The target is a DRBM domain-containing protein from Rhizoctonia solani.

Target sequence: MPLSPIFTRVYTPERNSEYKDQLQIWCDRMKIGHIGFRTIKTEYRDDYGHVLFQAVPIFPHIIYIDRSGRGQYNNDALVELTDSSVVGWATSKRQAEETAAALLLTSRWYCPSTGL

Starting binder sequence: HTLVESFGSPANAEEYFRVLLNLAKKMPGLRRIHVDRLSGVISELEREYREAKSEEERRTAEEMIRLAKEYKAEIERLMQ

Here is the predicted structure of the unmutated complex.
């Protein structure tokens, strides 16, 4: 099989508390530190009027990601990922961060599937 | 890197789309956000399809587009 199974563990999307834990496992494998979040209560509301929280990942600067999915990261240069594809939105801080972690891990352009 | 290269396979792309669908089911008030995410992904994949340099890349992009559209339509159906 040509692609690394970065998500070799069996996860279901409904297990929200596991995405941040899985992100830390990915960090450990990549020998980078901890990926945090800038999480704020916003002025925006969902369609039912509930206040929305926004979680923006704090991610090491990407030096490169090659075609095989190996990446090199600069842990000393952290950046906020304002890319909407990985910004988490939810009605609680915890869920917003879990959402952002899930998007990061499955998007593959920040957390490639190989290199472990 | 293109989205096709980043996802690596239609199966990997589907994992991302499935997360969006499950989030849309869990938080109905945020369904529009996930539809908009899928629209953006579809637009970029369609660009990559048009600019593909190999038949393999084109076929991969086409399958990813088909999947993204299916997941987008499912979320839109939930919004009805």
């Amino acid at each position: 099989m040509p692609l690394s199974p970065i998500f070799t563990r069996v996860y279901t999307p409904e297990r929200n508390s596991e995405y941040k834990d899985q992100l830390q496992i990915w960090c450990d494998r990549m020998k980078i530190g901890h990926i945090g979040f800038r999480t704020i209560k916003t002025e925006y509301r969902d369609d039912y009027g509930h206040v929305l929280f926004q979680a923006v990942p704090i991610f090491p600067h990407i030096i490169y990601i090659d075609r095989s999915g190996r990446g090199q990261y600069n842990n000393d240069a952290l950046v906020e990922l304002t890319d909407s594809s990985v910004v988490g939105w939810a009605t609680s801080k915890r869920q917003a961060e879990e959402t952002a972690a899930a998007l990061l891990l499955t998007s593959r352009w920040y957390c490639p599937s190989t290199g472990l | 890197h293109t989205l096709v290269e980043s996802f690596g396979s239609p199966a990997n792309a589907e994992e991302y789309f499935r997360v969006l669908l499950n989030l849309a089911k869990k938080m109905p008030g945020l369904r529009r956000i996930h539809v908009d995410r899928l629209s953006g992904v579809i637009s970029e994949l369609e660009r990559e399809y048009r600019e593909a340099k190999s038949e393999e890349e084109r076929r991969t992009a086409e399958e990813m587009i088909r999947l993204a559209k299916e997941y987008k339509a499912e979320i839109e159906r939930l919004m009805q």

All structures and outcomes here are model predictions, and none has been checked by experiment.

## Positions 26, 29, 30 and 37

What happens when the binder takes Lys26 to Ser, Gly29 to Tyr, Leu30 to Trp and Arg37 to His? Predicted affinity is far lower than for the starting design, and the mutant cannot be placed reliably. Originally, Gly29 makes a backbone hydrogen bond with target Asp47, and Leu30 rests against target Asp46, Leu52 and Ala90. Large rings may crowd this loop, though the hydrogen bonds of binder Lys26 and Arg37 are also at risk.

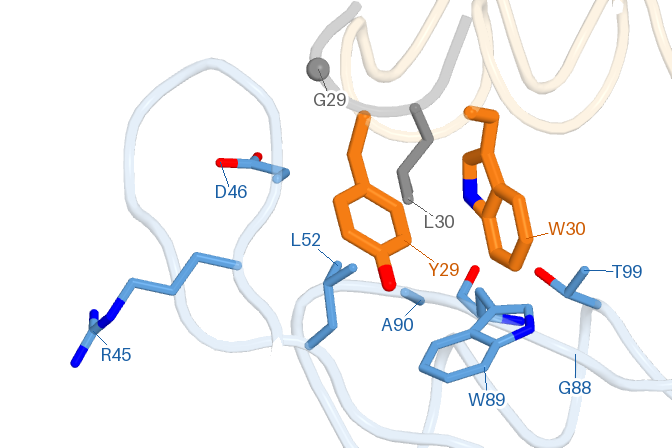
Leu30 to Trp and Gly29 to Tyr, overlaid on the earlier pose near target Asp46, Leu52 and Ala90, with old side chains gray, new ones orange and target residues blue. The close-ups each come from a single predicted structure, whose polar contacts are dashed; the description keeps to bonds found in a majority of the models.

## Positions 3, 12 and 26

How do Leu3 to Phe, Asn12 to Tyr and Lys26 to His fare? They bring a large predicted loss. Phe3 gives up the contact with target Trp109, Tyr12 touches target Arg108 without asparagine's hydrogen bond, and His26 no longer bonds to target Gln95. The binder shifts and loses its Glu15 salt bridge to Arg108, so the damage may be spread across several polar links.

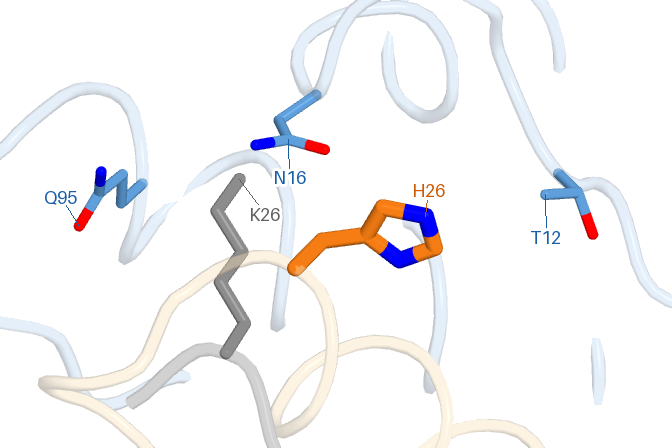
Lys26 to His, with target Thr12, Asn16 and Gln95.

## Positions 3, 15, 27 and 37

What about Leu3 to Arg, Glu15 to Asp, Met27 to Phe and Arg37 to Leu? This mutant is far inferior by the score, and its pose is uncertain. Aspartate might be too short to reach target Arg108, and rigid phenylalanine might fit poorly where methionine meets target Ala90 and Gln95. No single cause can be identified.

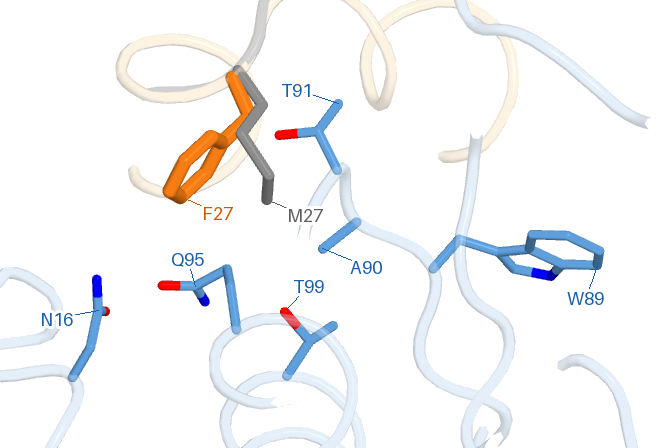
Met27 to Phe, overlaid on the earlier pose near target Ala90 and Gln95.

## Positions 2, 5 and 6

What follows from Thr2 to Asn, Glu5 to Leu and Ser6 to Ala? Predicted affinity is higher, and this becomes the best design so far. Ala6 keeps serine's contact with target Trp109, Asn2 grazes that ring, and Leu5 has no stable partner. Binder Val19 and Lys26 gain packing against target Thr106 and Gln95, respectively. Alanine favors helices and suits an aromatic neighbor, which may help, but the replacements share the credit.

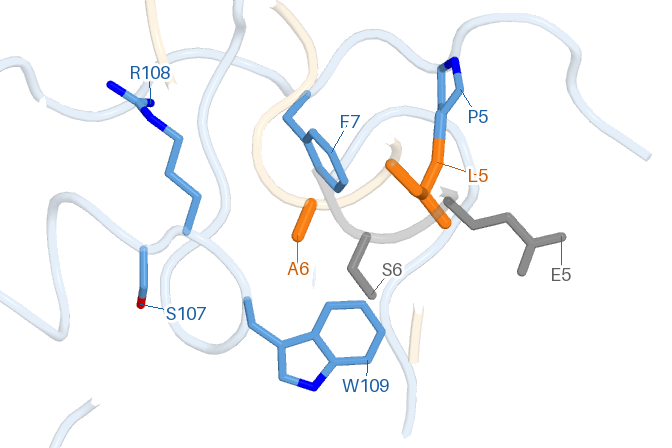
Ser6 to Ala and Glu5 to Leu, with target Ser107, Arg108 and Trp109.

## Positions 37 and 60

What do Arg37 to Thr and Thr60 to Ala do? The result is a large predicted loss. Arg37 hydrogen-bonds to the backbone of target Ser84 and Val87, whereas the shorter threonine only brushes Ser84 and Ser85. Position 60 has no steady contact either way. Binder Gly29 also loses its bond to target Asp47, and new contacts with target Arg67 apparently do not compensate.

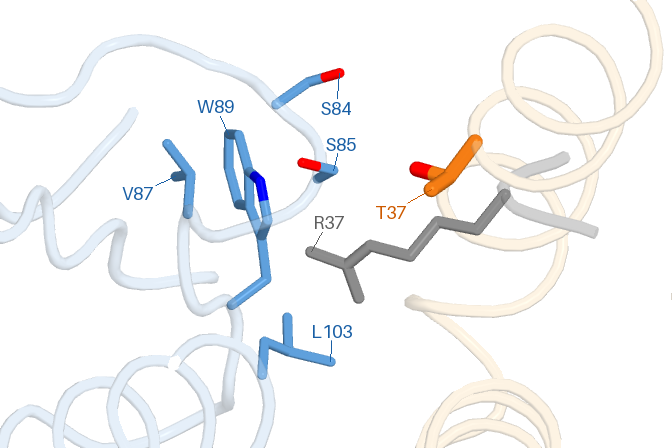
Arg37 to Thr, with target Ser84, Ser85 and Val87.

## Positions 25, 27, 37 and 68

How does Arg37 to Thr fare alongside Lys25 to Arg, Met27 to Gln and Ala68 to Gly? The mutant is superior by the score, and all four replacements are carried forward. Thr37 again makes only glancing contact, Gln27 sits more loosely than methionine at target Ala90 and Gln95, and positions 25 and 68 have no lasting partners. Binder Leu5 now meets target Arg67, and Leu20 meets target Leu103. The contacts do not clearly explain the gain, but Arg37 is evidently dispensable in this combination.

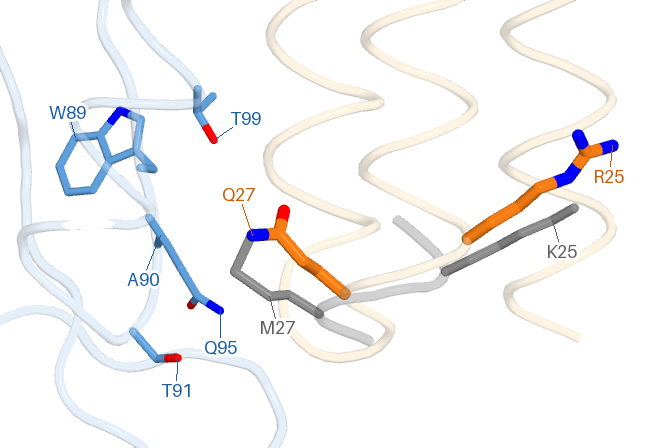
Met27 to Gln and Lys25 to Arg, with target Trp89, Ala90 and Gln95.

## Positions 15 and 16

What comes of Glu15 to Pro and Tyr16 to Ala? Predicted affinity falls far below that of the best design so far, and no dependable pose emerges. Tyr16 normally lies against target Leu103, Thr106 and Ser107 while hydrogen-bonding to the Ser85 backbone. Alanine has neither ring nor hydroxyl, and proline removes the charge facing target Arg108 and probably distorts the second helix.

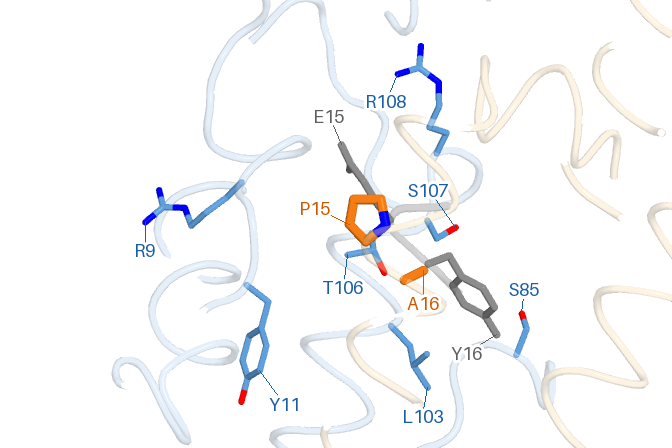
Tyr16 to Ala and Glu15 to Pro, with target Ser85, Leu103, Thr106 and Arg108.

## Positions 15 and 16 again

And Glu15 to Lys with Tyr16 to His? The predicted loss is large. Lys15 puts a positive charge beside target Arg108, turning a salt bridge into likely repulsion. His16 still touches target Leu103 and forms a hydrogen bond to Thr106, but it lacks tyrosine's link to Ser85.

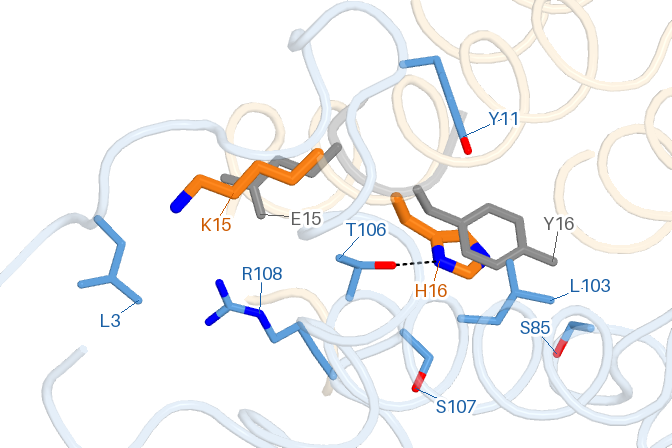
Tyr16 to His and Glu15 to Lys, with target Ser85, Thr106 and Arg108.

## Positions 5 and 6

Where do Leu5 to Glu and Ala6 to Val leave the binder? It is far inferior by the score. Glu5 forms a salt bridge with target Arg67, and Val6 keeps the contacts with target Arg108 and Trp109, so the contacts offer little explanation. Branched valine may suit the first helix less well than alanine.

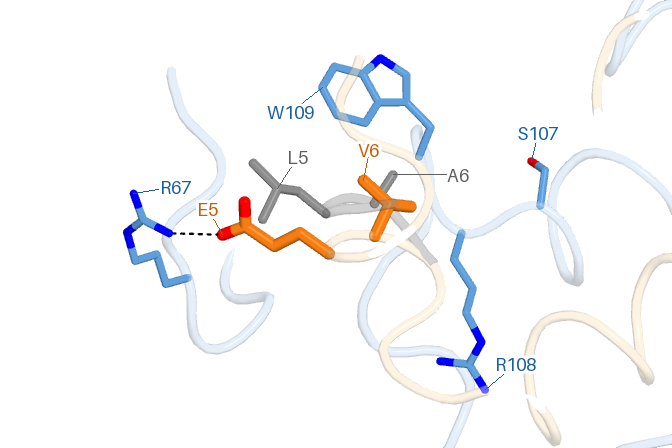
Ala6 to Val and Leu5 to Glu, with target Arg67, Arg108 and Trp109.

## Positions 5, 16 and 22

What is the effect of Leu5 to Met, Tyr16 to Leu and Asn22 to Asp? Predicted affinity is lower. Met5 stays against target Arg67, and Asp22 picks up target Tyr11 and Pro13. Leu16, however, keeps only Thr106 among tyrosine's target partners, suggesting that hydrophobic character alone is not enough here.

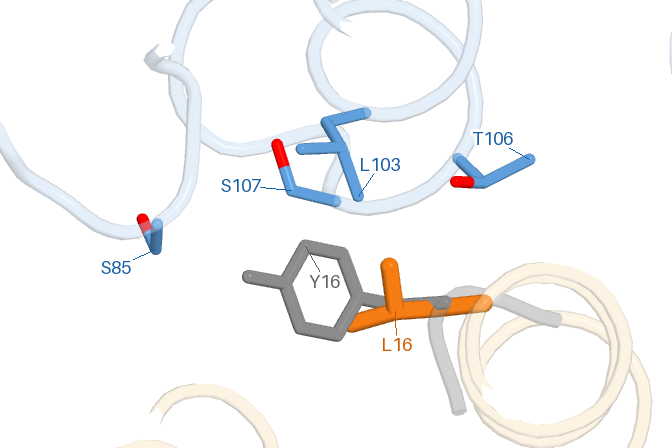
Tyr16 to Leu, with target Ser85, Leu103, Thr106 and Ser107.

## Positions 2, 15, 16 and 41

How do Asn2 to Asp, Glu15 to Gln, Tyr16 to Lys and Val41 to Glu combine? They give a large predicted loss. Neutral Gln15 trades the salt bridge with target Arg108 for a hydrogen bond to the backbone of target Phe7, and Lys16 retains only target Thr106. Asp2 skims Arg108, while Glu41 has no steady partner. The binder shifts and its first helix sheds several contacts, perhaps because positions 15 and 16 no longer anchor it.

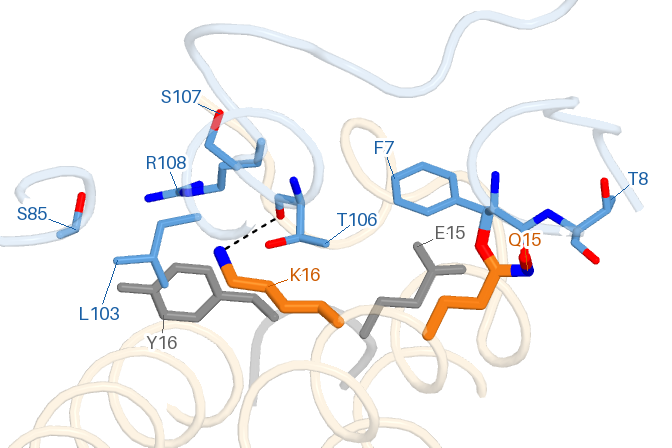
Tyr16 to Lys and Glu15 to Gln, with target Phe7, Thr106 and Arg108.

## Positions 6, 16 and 29

What if the replacements are Ala6 to Asp, Tyr16 to Met and Gly29 to Lys? Predicted affinity is much lower. The binder adopts a different pose, with Asp6 beside target Ser84 instead of Arg108 and Trp109. Met16 touches target Ser85 and Leu103 without a hydrogen bond, and Lys29 loses glycine's link to target Asp47. Widely separated anchors change together, which may explain the rearrangement.

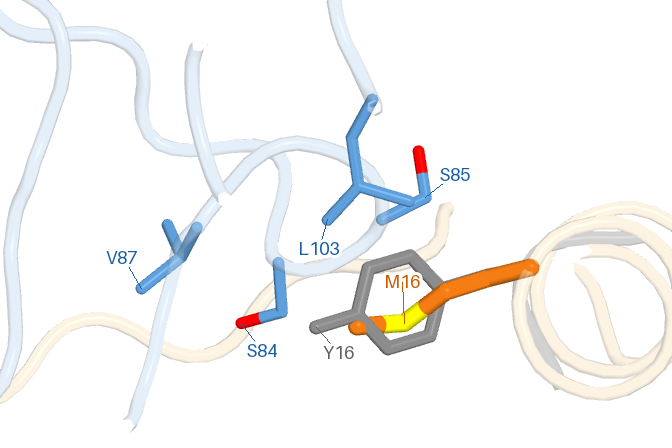
Tyr16 to Met, with the old binder overlaid on the new pose near target Ser85 and Leu103.

## Positions 5, 15 and 20

How does the binder respond to Leu5 to Glu, Glu15 to Tyr and Leu20 to Glu? By the score, it is far inferior. Glu5 loses touch with target Arg67, and Tyr15 rests on target Val10 instead of pairing with Arg108. Glu20 still meets target Leu103, but placing a charge against that nonpolar side chain is probably costly.

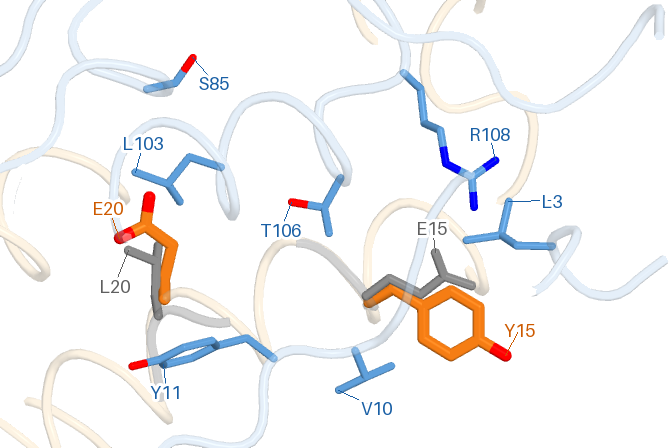
Glu15 to Tyr and Leu20 to Glu, with target Val10, Leu103 and Arg108.

## Positions 8, 16, 23 and 30

What results from Gly8 to Ala, Tyr16 to Phe, Leu23 to Asn and Leu30 to Phe? A large predicted loss follows, with no trustworthy pose. Phe16 lacks the hydroxyl that can bond to target Ser85, Asn23 makes a residue facing target Thr99 polar, and Phe30 adds bulk near target Leu52 and Trp89. Any of these could matter, as could losing a flexible loop glycine.

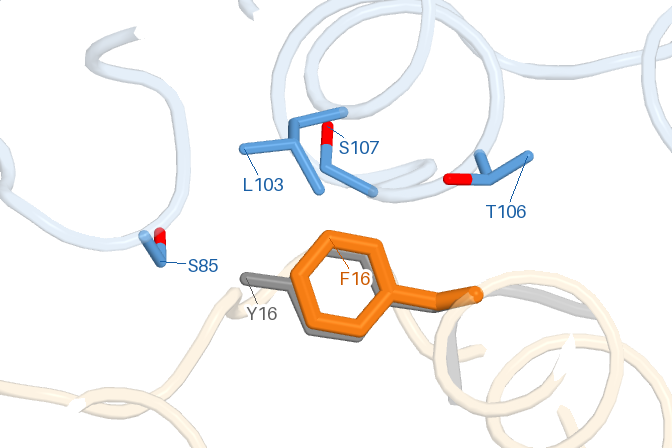
Tyr16 to Phe, overlaid on the earlier pose near target Ser85, Leu103 and Thr106.

## Positions 6 and 22

What about Ala6 to Asp with Asn22 to Phe? Predicted affinity drops sharply. Phe22 gains a contact with target Tyr11, but Asp6 only grazes target Arg108 and Trp109, and binder Leu5 leaves target Arg67. Despite the nearby positive charge, position 6 seems to benefit more from close packing than from an acid.

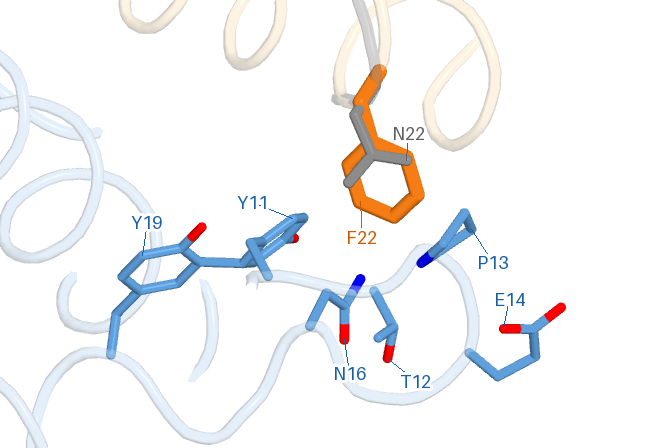
Asn22 to Phe, with target Tyr11, Pro13 and Tyr19.

## Positions 5, 6, 18 and 20

How do Leu5 to Ala, Ala6 to Leu, Arg18 to Lys and Leu20 to Met perform? The mutant is far inferior by the score. Ala5 no longer reaches target Arg67, and Leu6 keeps target Trp109 but not Arg108. Met20 stays on target Leu103, and position 18 remains without a partner. Binder Phe7 also loses target Ser107, so extra bulk at position 6 may disturb how the helix sits.

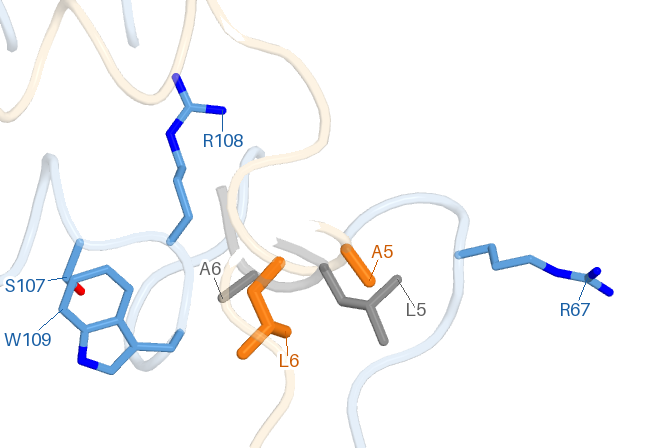
Ala6 to Leu and Leu5 to Ala, with target Arg67, Arg108 and Trp109.

## Positions 27 and 34

What happens with Gln27 to Met and His34 to Phe? There is a predicted gain over the best design so far, and both replacements are kept. The restored methionine settles against target Ala90 and Gln95, which glutamine only brushed, and Phe34 lightly touches target Trp89 and Thr99. Binder Lys26 hydrogen-bonds to Gln95, though Leu5 loses target Arg67. More nonpolar packing plausibly helps, but neither replacement is tested alone.

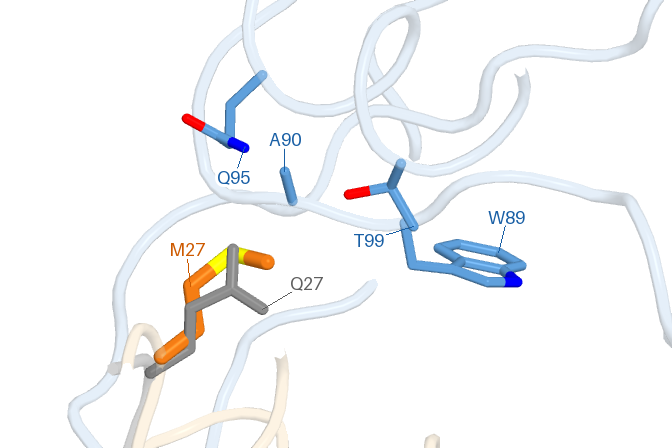
Gln27 to Met, with target Trp89, Ala90, Gln95 and Thr99.

## What the target asks of a binder

This last mutant is the best overall, with a confidently modelled interface and far higher predicted affinity than the starting design.

Final binder sequence: HNLVLAFGSPANAEEYFRVLLNLARKMPGLRRIFVDTLSGVISELEREYREAKSEEERRTAEEMIRLGKEYKAEIERLMQ

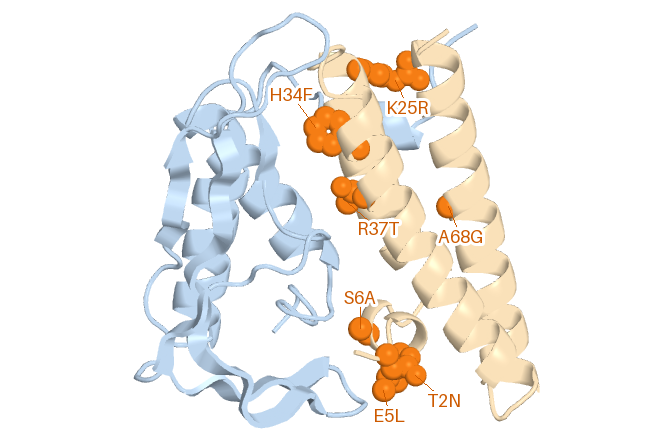
The final complex, with the target pale blue, the binder pale orange and side chains that differ from the start as orange spheres.

In the binder's second helix, the predictions favor Tyr16, which combines packing on target Leu103 and Thr106 with a hydrogen bond to the Ser85 backbone, and Glu15 and Asn12 as polar partners for target Arg108. Every mutant that alters these residues is inferior by the score, although each carries other replacements too. Nonpolar Val19, Leu20 and Leu23 cover target Ala102, Leu103 and Thr99, and Lys26 reaches target Gln95.

In the first helix, they favor a small Ala6 between hydrophobic Leu3 and Phe7, all against target Trp109. In the loop after the second helix, they favor flexible Met27 at target Ala90, Pro28 at target Tyr48, Gly29 bonded to the backbone of target Asp47, and Leu30 near target Leu52 and Trp89, with Ile33 also on Trp89.

The predictions argue against bulk or charge at position 6, losing the glutamate at 15 or the tyrosine at 16, polar residues at 20 and 23, and larger side chains at 29 and 30. An added contact, even a salt bridge, does not by itself ensure a predicted gain.